# Fitting a minibinder to a head-tail adaptor protein

The surface this binder covers is a patch of strands on the head-tail adaptor protein from Novosphingobium. A tryptophan and a leucine offer hydrophobic contact, while charged side chains and backbone groups offer polar partners. Every structure and binding effect here is computed, and none is measured.

Target sequence: MRGAGARDHSISFHHVVTAENSMGEPVDDASYPLICKEWARVIFGRGSERRAAAIEGSDQPATFIVLANAKTRSISVGDVIVFDDAHWDIQNKSPLDRAEIEFTAVRRAA

Starting minibinder: SNEEDDNSLSLDFLKEIIEEVRGMSKEEVTAITTERMKKKGLDEEDVELGIIQVLDYLEFLENQ

Predicted starting complex, target first:
Amino acid sequence: MRGAGARDHSISFHHVVTAENSMGEPVDDASYPLICKEWARVIFGRGSERRAAAIEGSDQPATFIVLANAKTRSISVGDVIVFDDAHWDIQNKSPLDRAEIEFTAVRRAA
Amino acid sequence: SNEEDDNSLSLDFLKEIIEEVRGMSKEEVTAITTERMKKKGLDEEDVELGIIQVLDYLEFLENQ
């Protein structure tokens, strides 16, 4: 596997919006309006958390570290990251320090 | 070329710029960030993104 460690990349954060008509019924596939683009440090998984989750064969977790700002602090579980031609479902958000926020996400299957 | 590893985007590079420009006007921050990023060989799109990120972070600190 590629064990080159962390690399910094441009990524984008998007909302997931399920379309509904005025009666609250789902009518379309989800859409993904852009929240922001960020430089991110991307770390492909190693560690105790990955060991606990690795019994499946299909999940590919990664950690995305970005600078804190009003936009990135507004991002939460349920939003997605677009990176490496894939959508990554955000699983957790935590402050890394006062300057940086850490998101953990899992690559969505095609 | 190994230049991409030495000249690549990184959060550490952004944080270095932020420490250099802390307390300056937005105009000065934009000019210095642009100069630093162009010297590193980043293209126009990456320079624009970097400026936005530096300004957004500084604005965030002011509102703490």

The 64-residue binder meets the target mainly through helices 1 and 3. Each mutant is built from the current lead, the best design so far, and compared with it. Swaps always refer to the binder.

## Helix 1 and the strand surface

What happens with D5E, L11W, K15R and E45W?

Prediction: The mutant binds much more weakly. It has no reliable modelled placement, so its contacts cannot be read. In the starting design, binder L11 rests against target I65 and E100, while binder K15 and E45 form salt bridges with target E100 and K37. Tryptophans may be too bulky here, but no single swap can be blamed.

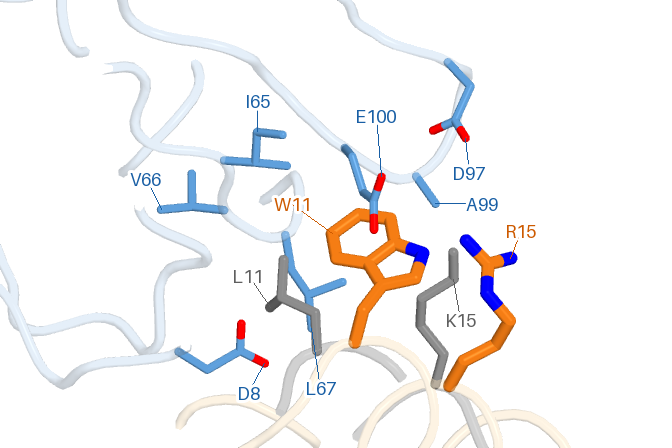
L11W and K15R laid onto the starting pose near target D8, I65, L67 and E100, with old side chains gray, new ones orange and target residues blue. Only one of the repeated predictions is pictured each time, with dashes for its possible hydrogen bonds; only those that persist from model to model count as bonds in the text.

How do N7R, S10V and Y57T fare?

Prediction: Binding is essentially unchanged, and the starting design stays. In helix 1, V10 keeps the backbone hydrogen bond to target D8 and adds contact with target W39, which binder L9 loses. In helix 3, T57 gives up the tyrosine's contact with target A99 and only grazes the nearby surface. Gains and losses may cancel.

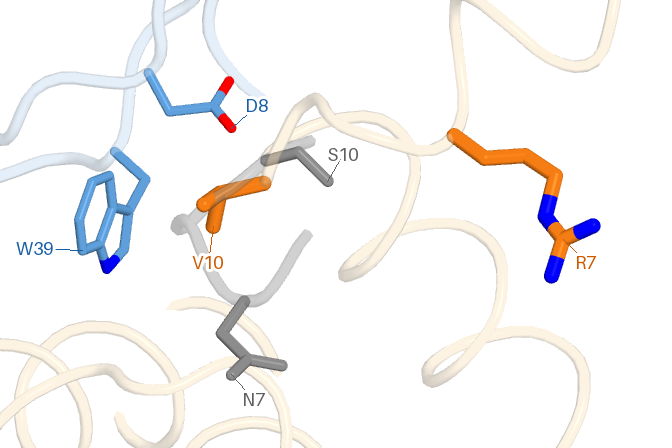
S10V and N7R with target D8 and W39.

What about N7R with L9G and Q53N?

Prediction: This mutant binds more tightly and becomes the current lead. In helix 3, N53 retains the hydrogen bonds to target E38 and the W39 backbone. The binder shifts: its S10 meets target W39 as position 9 lets go, and its R7 brushes target R41. The shorter amide may suit this strand, though the swaps are not tested separately.

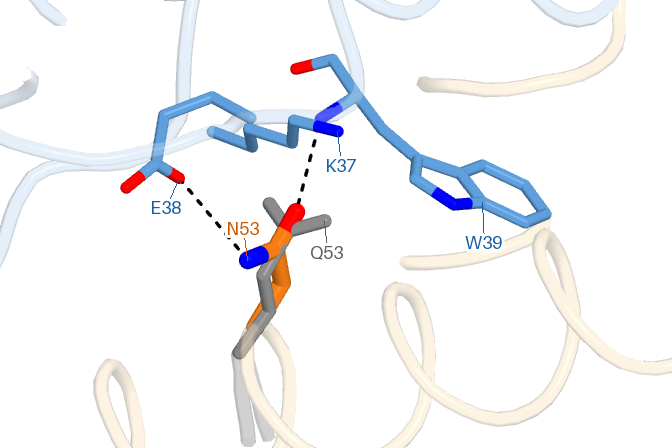
Q53N beside target K37, E38 and W39.

What do E3F, G9R, L14P and K15L do?

Prediction: Binding is sharply reduced. Binder L14 touches both target W39 and L67, whereas P14 reaches only L67 in a shifted pose. L15 drops the salt bridge to target E100, and the two loop swaps add little contact. Proline lacks the backbone NH that a helix relies on, making it a plausible culprit.

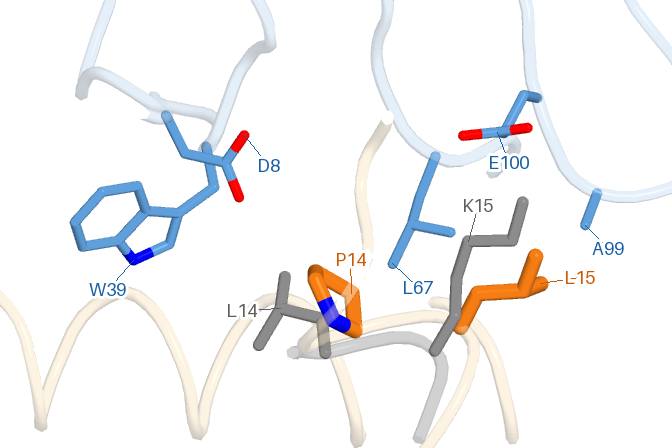
L14P and K15L near target W39, L67 and E100.

## Helix 3 and its neighbours

Where do S8D, L14V, D56K and Y57R take the design?

Prediction: It falls far behind. V14 holds target W39 but loses L67, perhaps because valine is too short to span them. Binder D8 loses the serine's faint contacts. K56 still touches target N69, and R57 adds a hydrogen bond to the target A68 backbone, although both bring positive charge toward a region rich in lysine and arginine.

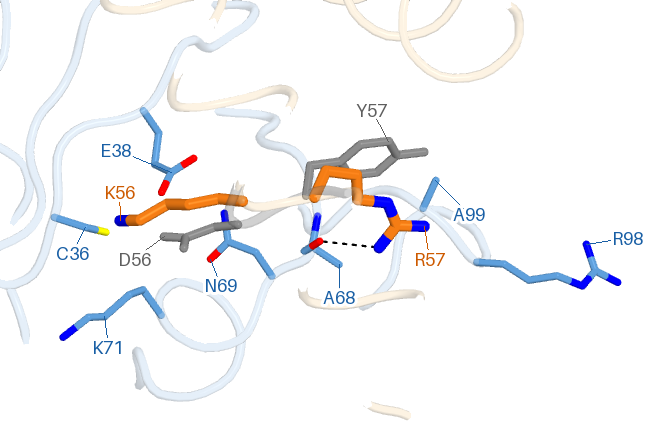
Y57R and D56K near target A68, N69, K71 and R98.

What is the effect of I18L and F60S?

Prediction: The pair is deleterious. L18, in helix 1, makes firmer contact with target L67. Binder F60 lies across target A68, N69 and R73, whereas serine leaves A68 and hydrogen-bonds to R73. That bond may be poor compensation for the ring's broad surface.

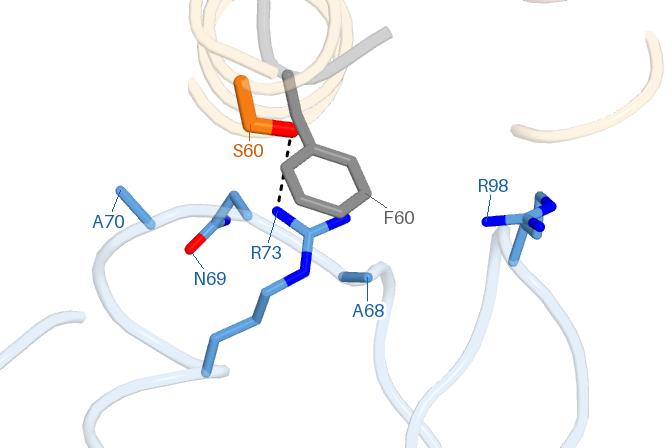
F60S beside target A68, N69 and R73.

How does the binder take E3I, G50Q and Y57M?

Prediction: Binding is greatly reduced, and the binder's position becomes uncertain. In the current lead, G50 sits just within reach of target W39, so glutamine could crowd that spot. Methionine also replaces a ring that contacts target L67 and A99, while position 3 has no lasting contact to lose.

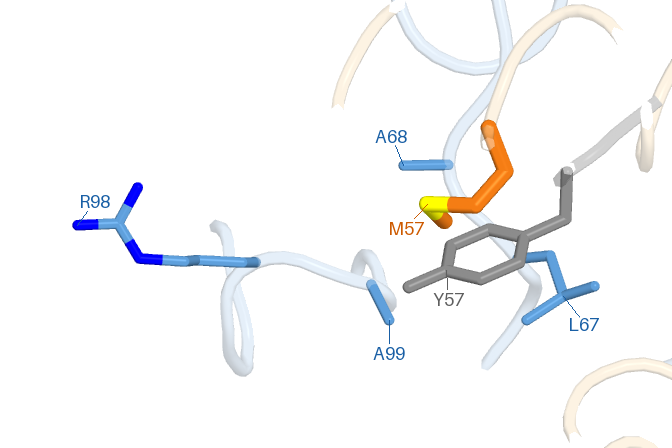
Y57M near target L67, A68 and A99.

What do S10V and Y57T do on the current lead?

Prediction: They are beneficial, and both are carried forward. The pose shifts, and the backbones of binder V10 and L11 hydrogen-bond to target D8. Valine also touches target W39, while T57 trades the tyrosine's packing for a hydrogen bond to the target A68 backbone. These swaps were neutral earlier alongside N7R, so their value appears to depend on L9G, Q53N or both.

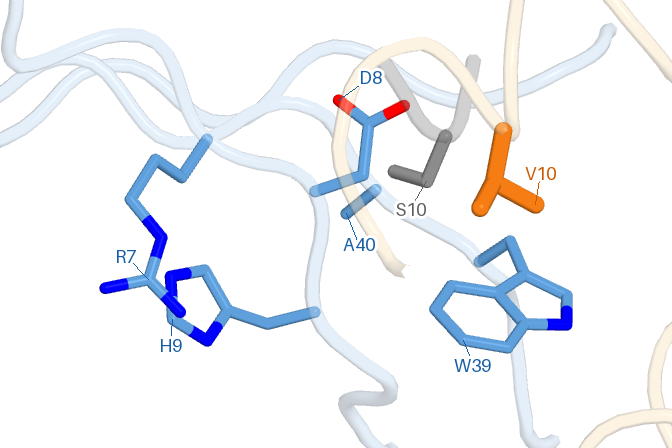
S10V with target D8 and W39.

## Around target D8, L67 and E100

What follows from V10S and K15E?

Prediction: The mutant binds far more weakly. Binder positions 10 and 11 lose their backbone hydrogen bonds to target D8. E15 still touches target L67 and E100, but puts a negative charge beside E100, where lysine formed a salt bridge. Either change could be costly.

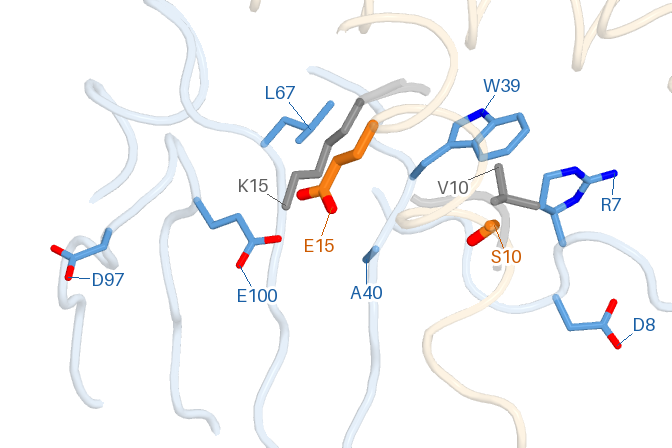
K15E and V10S near target D8, W39, L67 and E100.

How does the trio L11M, K15L and L49M perform?

Prediction: It comes out well behind. M11 keeps the leucine's contacts with target R41, I65, V66 and L67, and touches more besides. L15 gives up the salt bridge to target E100, and M49 in helix 3 loses target S10. The contacts do not clearly explain so large a drop, although flexible methionines may cost more to hold in place.

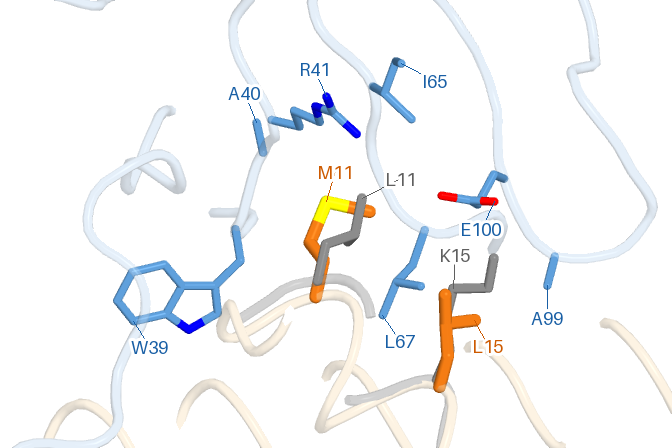
L11M and K15L near target R41, I65, L67 and E100.

What if the swaps are L11E and D12E?

Prediction: They are strongly deleterious. The binder moves, and E11 ends up near the like-charged target D8, without the leucine's hydrophobic contacts or backbone hydrogen bond. E12 loses the aspartate's salt bridge to target R41. A largely nonpolar site is probably a poor home for a carboxylate.

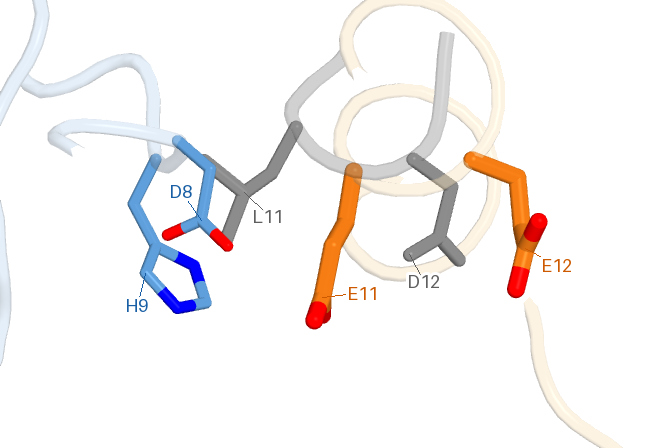
L11E and D12E near target D8 and H9, with the old binder laid onto the new pose.

## The strand from target K37 to W39

What comes of R7N, N53H, D56E and Q64I?

Prediction: Binding is severely reduced, with no dependable pose to inspect. In the current lead, binder N53 hydrogen-bonds to target E38 and the backbones of K37 and W39, an arrangement histidine may not reproduce. Binder R7 touches target W39 and binder D56 pairs with target K71, so other losses are possible too.

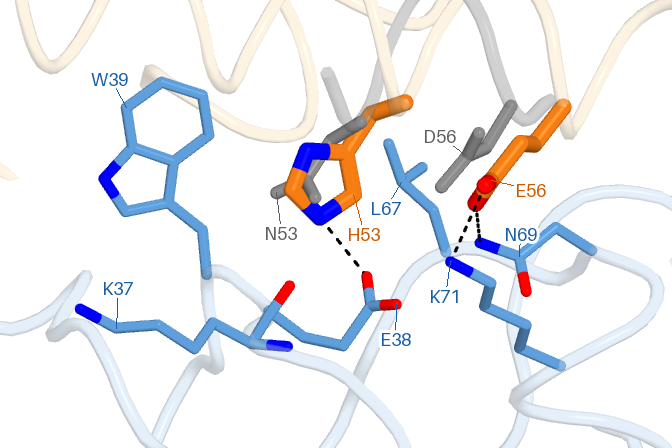
N53H and D56E near target K37, E38, W39 and K71.

How do D5E, D12K, L49Y and T57L compare?

Prediction: This mutant binds much more weakly. Positions 5 and 12 lose their salt bridges to target R7 and R41. Y49 contacts target S10, I11 and K37, leaving E38 and W39. L57 touches target L67 but has no hydroxyl, and the hydrogen bond to target A68 disappears. The damage may be shared.

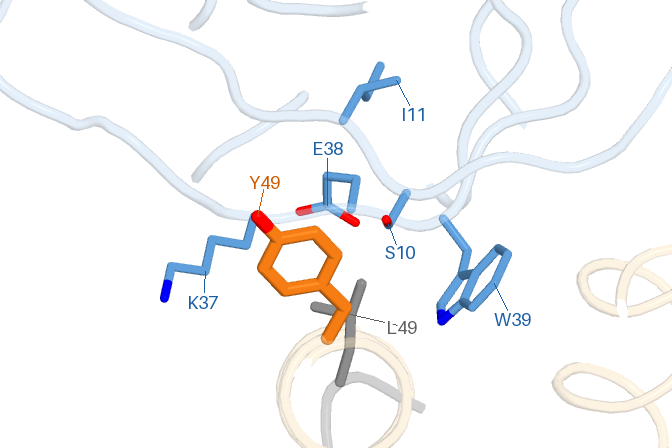
L49Y among target S10, I11, K37 and W39.

What do F13L, K15L, E19K and L42F bring?

Prediction: Binding is improved, and this mutant becomes the current lead. F42, in a binder loop, reaches target W39 where leucine had no lasting contact. L15 stays against target L67 and E100 without a salt bridge, while positions 13 and 19 remain off the interface. Binder I18 and L61 gain target L67 and R98, respectively. The added hydrophobic contact may explain the gain, and K15L, present in two earlier losing mutants, is evidently tolerable here.

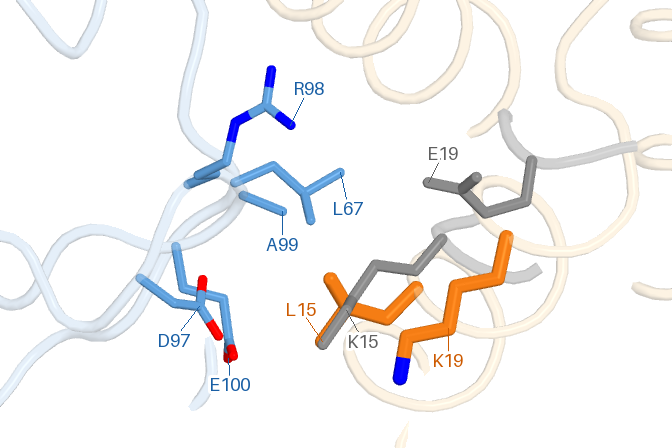
K15L and E19K near target L67, R98 and E100.

What is the result of F42L, N53Q, V54A and L61A?

Prediction: The combination is highly deleterious. L42 only skims target W39, and A61 no longer reaches target R98. Q53 keeps hydrogen bonds to target E38 and W39 but loses the one to the K37 backbone. Position 54 stays off the interface, while binder T57 loses its bond to target A68. Several small losses probably add up.

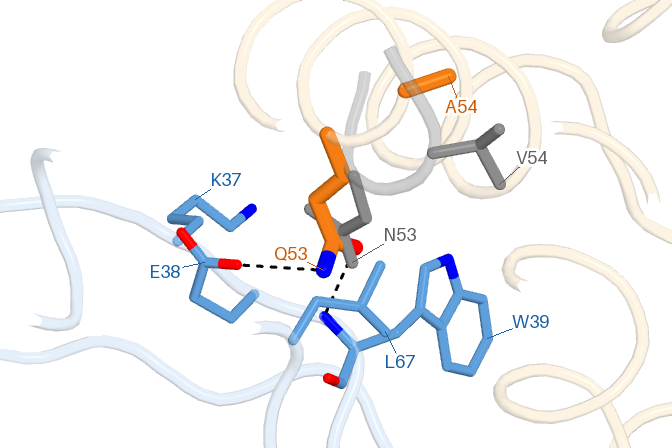
N53Q and V54A near target K37, E38, W39 and L67.

How do K40L, G41S, F42Y and L49K turn out?

Prediction: They come out far behind. Both Y42 and K49 lose contact with target W39, and K49 hydrogen-bonds to target S10 instead. Binder positions 40 and 41 touch nothing before or after, though replacing glycine could strain the loop. Uncovering the tryptophan is a likely cost.

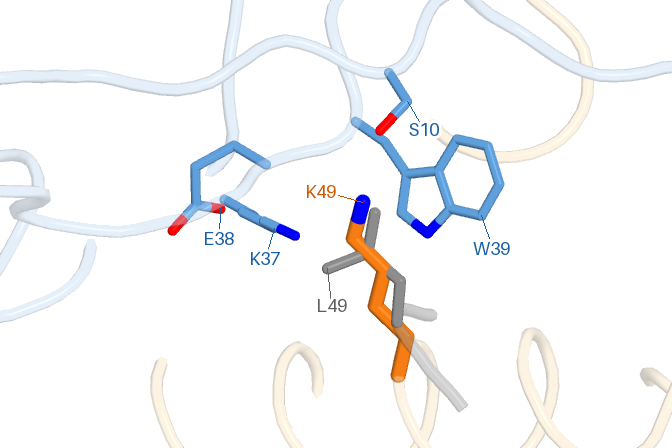
L49K beside target S10, K37 and W39.

## Charges at the rim

What happens with R22E and K26E?

Prediction: The pair is neutral, so the current lead stays. E22 removes a positive charge near target R98 but forms no salt bridge, and position 26 in helix 2 remains out of contact. That repulsion seems to matter little, perhaps because water screens it.

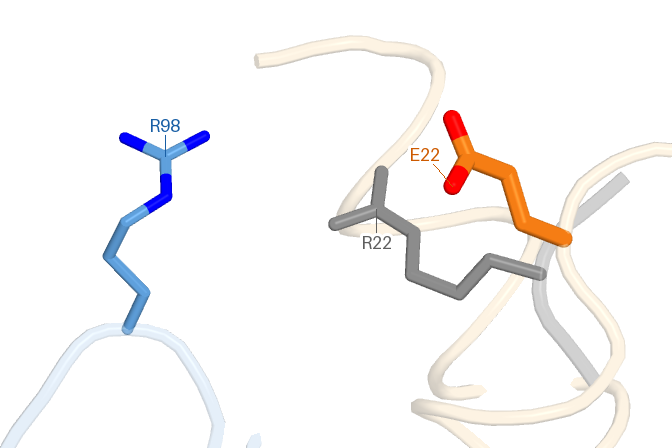
R22E near target R98.

What do D46E and I52E do?

Prediction: Binding is about the same, and neither swap is kept. In helix 3, E46 preserves the aspartate's contact and backbone hydrogen bond with target W39, suggesting room for either length. Position 52 has no lasting target contact with either side chain.

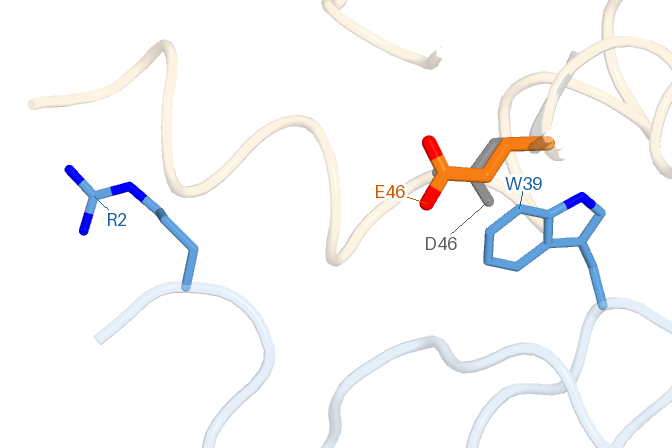
D46E with target R2 and W39.

## What this surface asks of a binder

The best design carries N7R, L9G, S10V, F13L, K15L, E19K, L42F, Q53N and Y57T. It has a confidently modelled interface and is predicted to bind much more tightly than the starting design.

Final sequence: SNEEDDRSGVLDLLLEIIKEVRGMSKEEVTAITTERMKKKGFDEEDVELGIINVLDTLEFLENQ

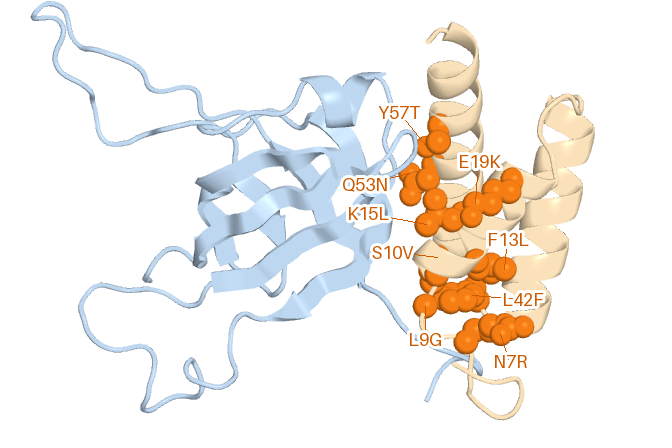
The final complex, with the target pale blue, the binder pale orange and side chains that differ from the start as orange spheres.

The predictions favor hydrophobic cover for target W39, supplied by binder V10, L14, M37, F42 and L49, and for target L67, supplied by binder L11, L14, L15 and I18. They also favor a broad ring at binder position 60, lying across target A68, N69 and R73.

The favored polar side chains are short. Binder N53 hydrogen-bonds along target K37 to W39, T57 bonds to the target A68 backbone, and D12 pairs with target R41. The backbone at binder positions 10 and 11 holds target D8. A salt bridge to target E100 appears dispensable, and charges at binder positions 22, 26 and 52 seem to matter little.

Because swaps come in groups, the cautions are inferences. The predictions argue against charge at binder positions 11 and 49, an acid at 15, proline or a shorter side chain at 14, a larger residue at 50 or 53, and a small one at 60.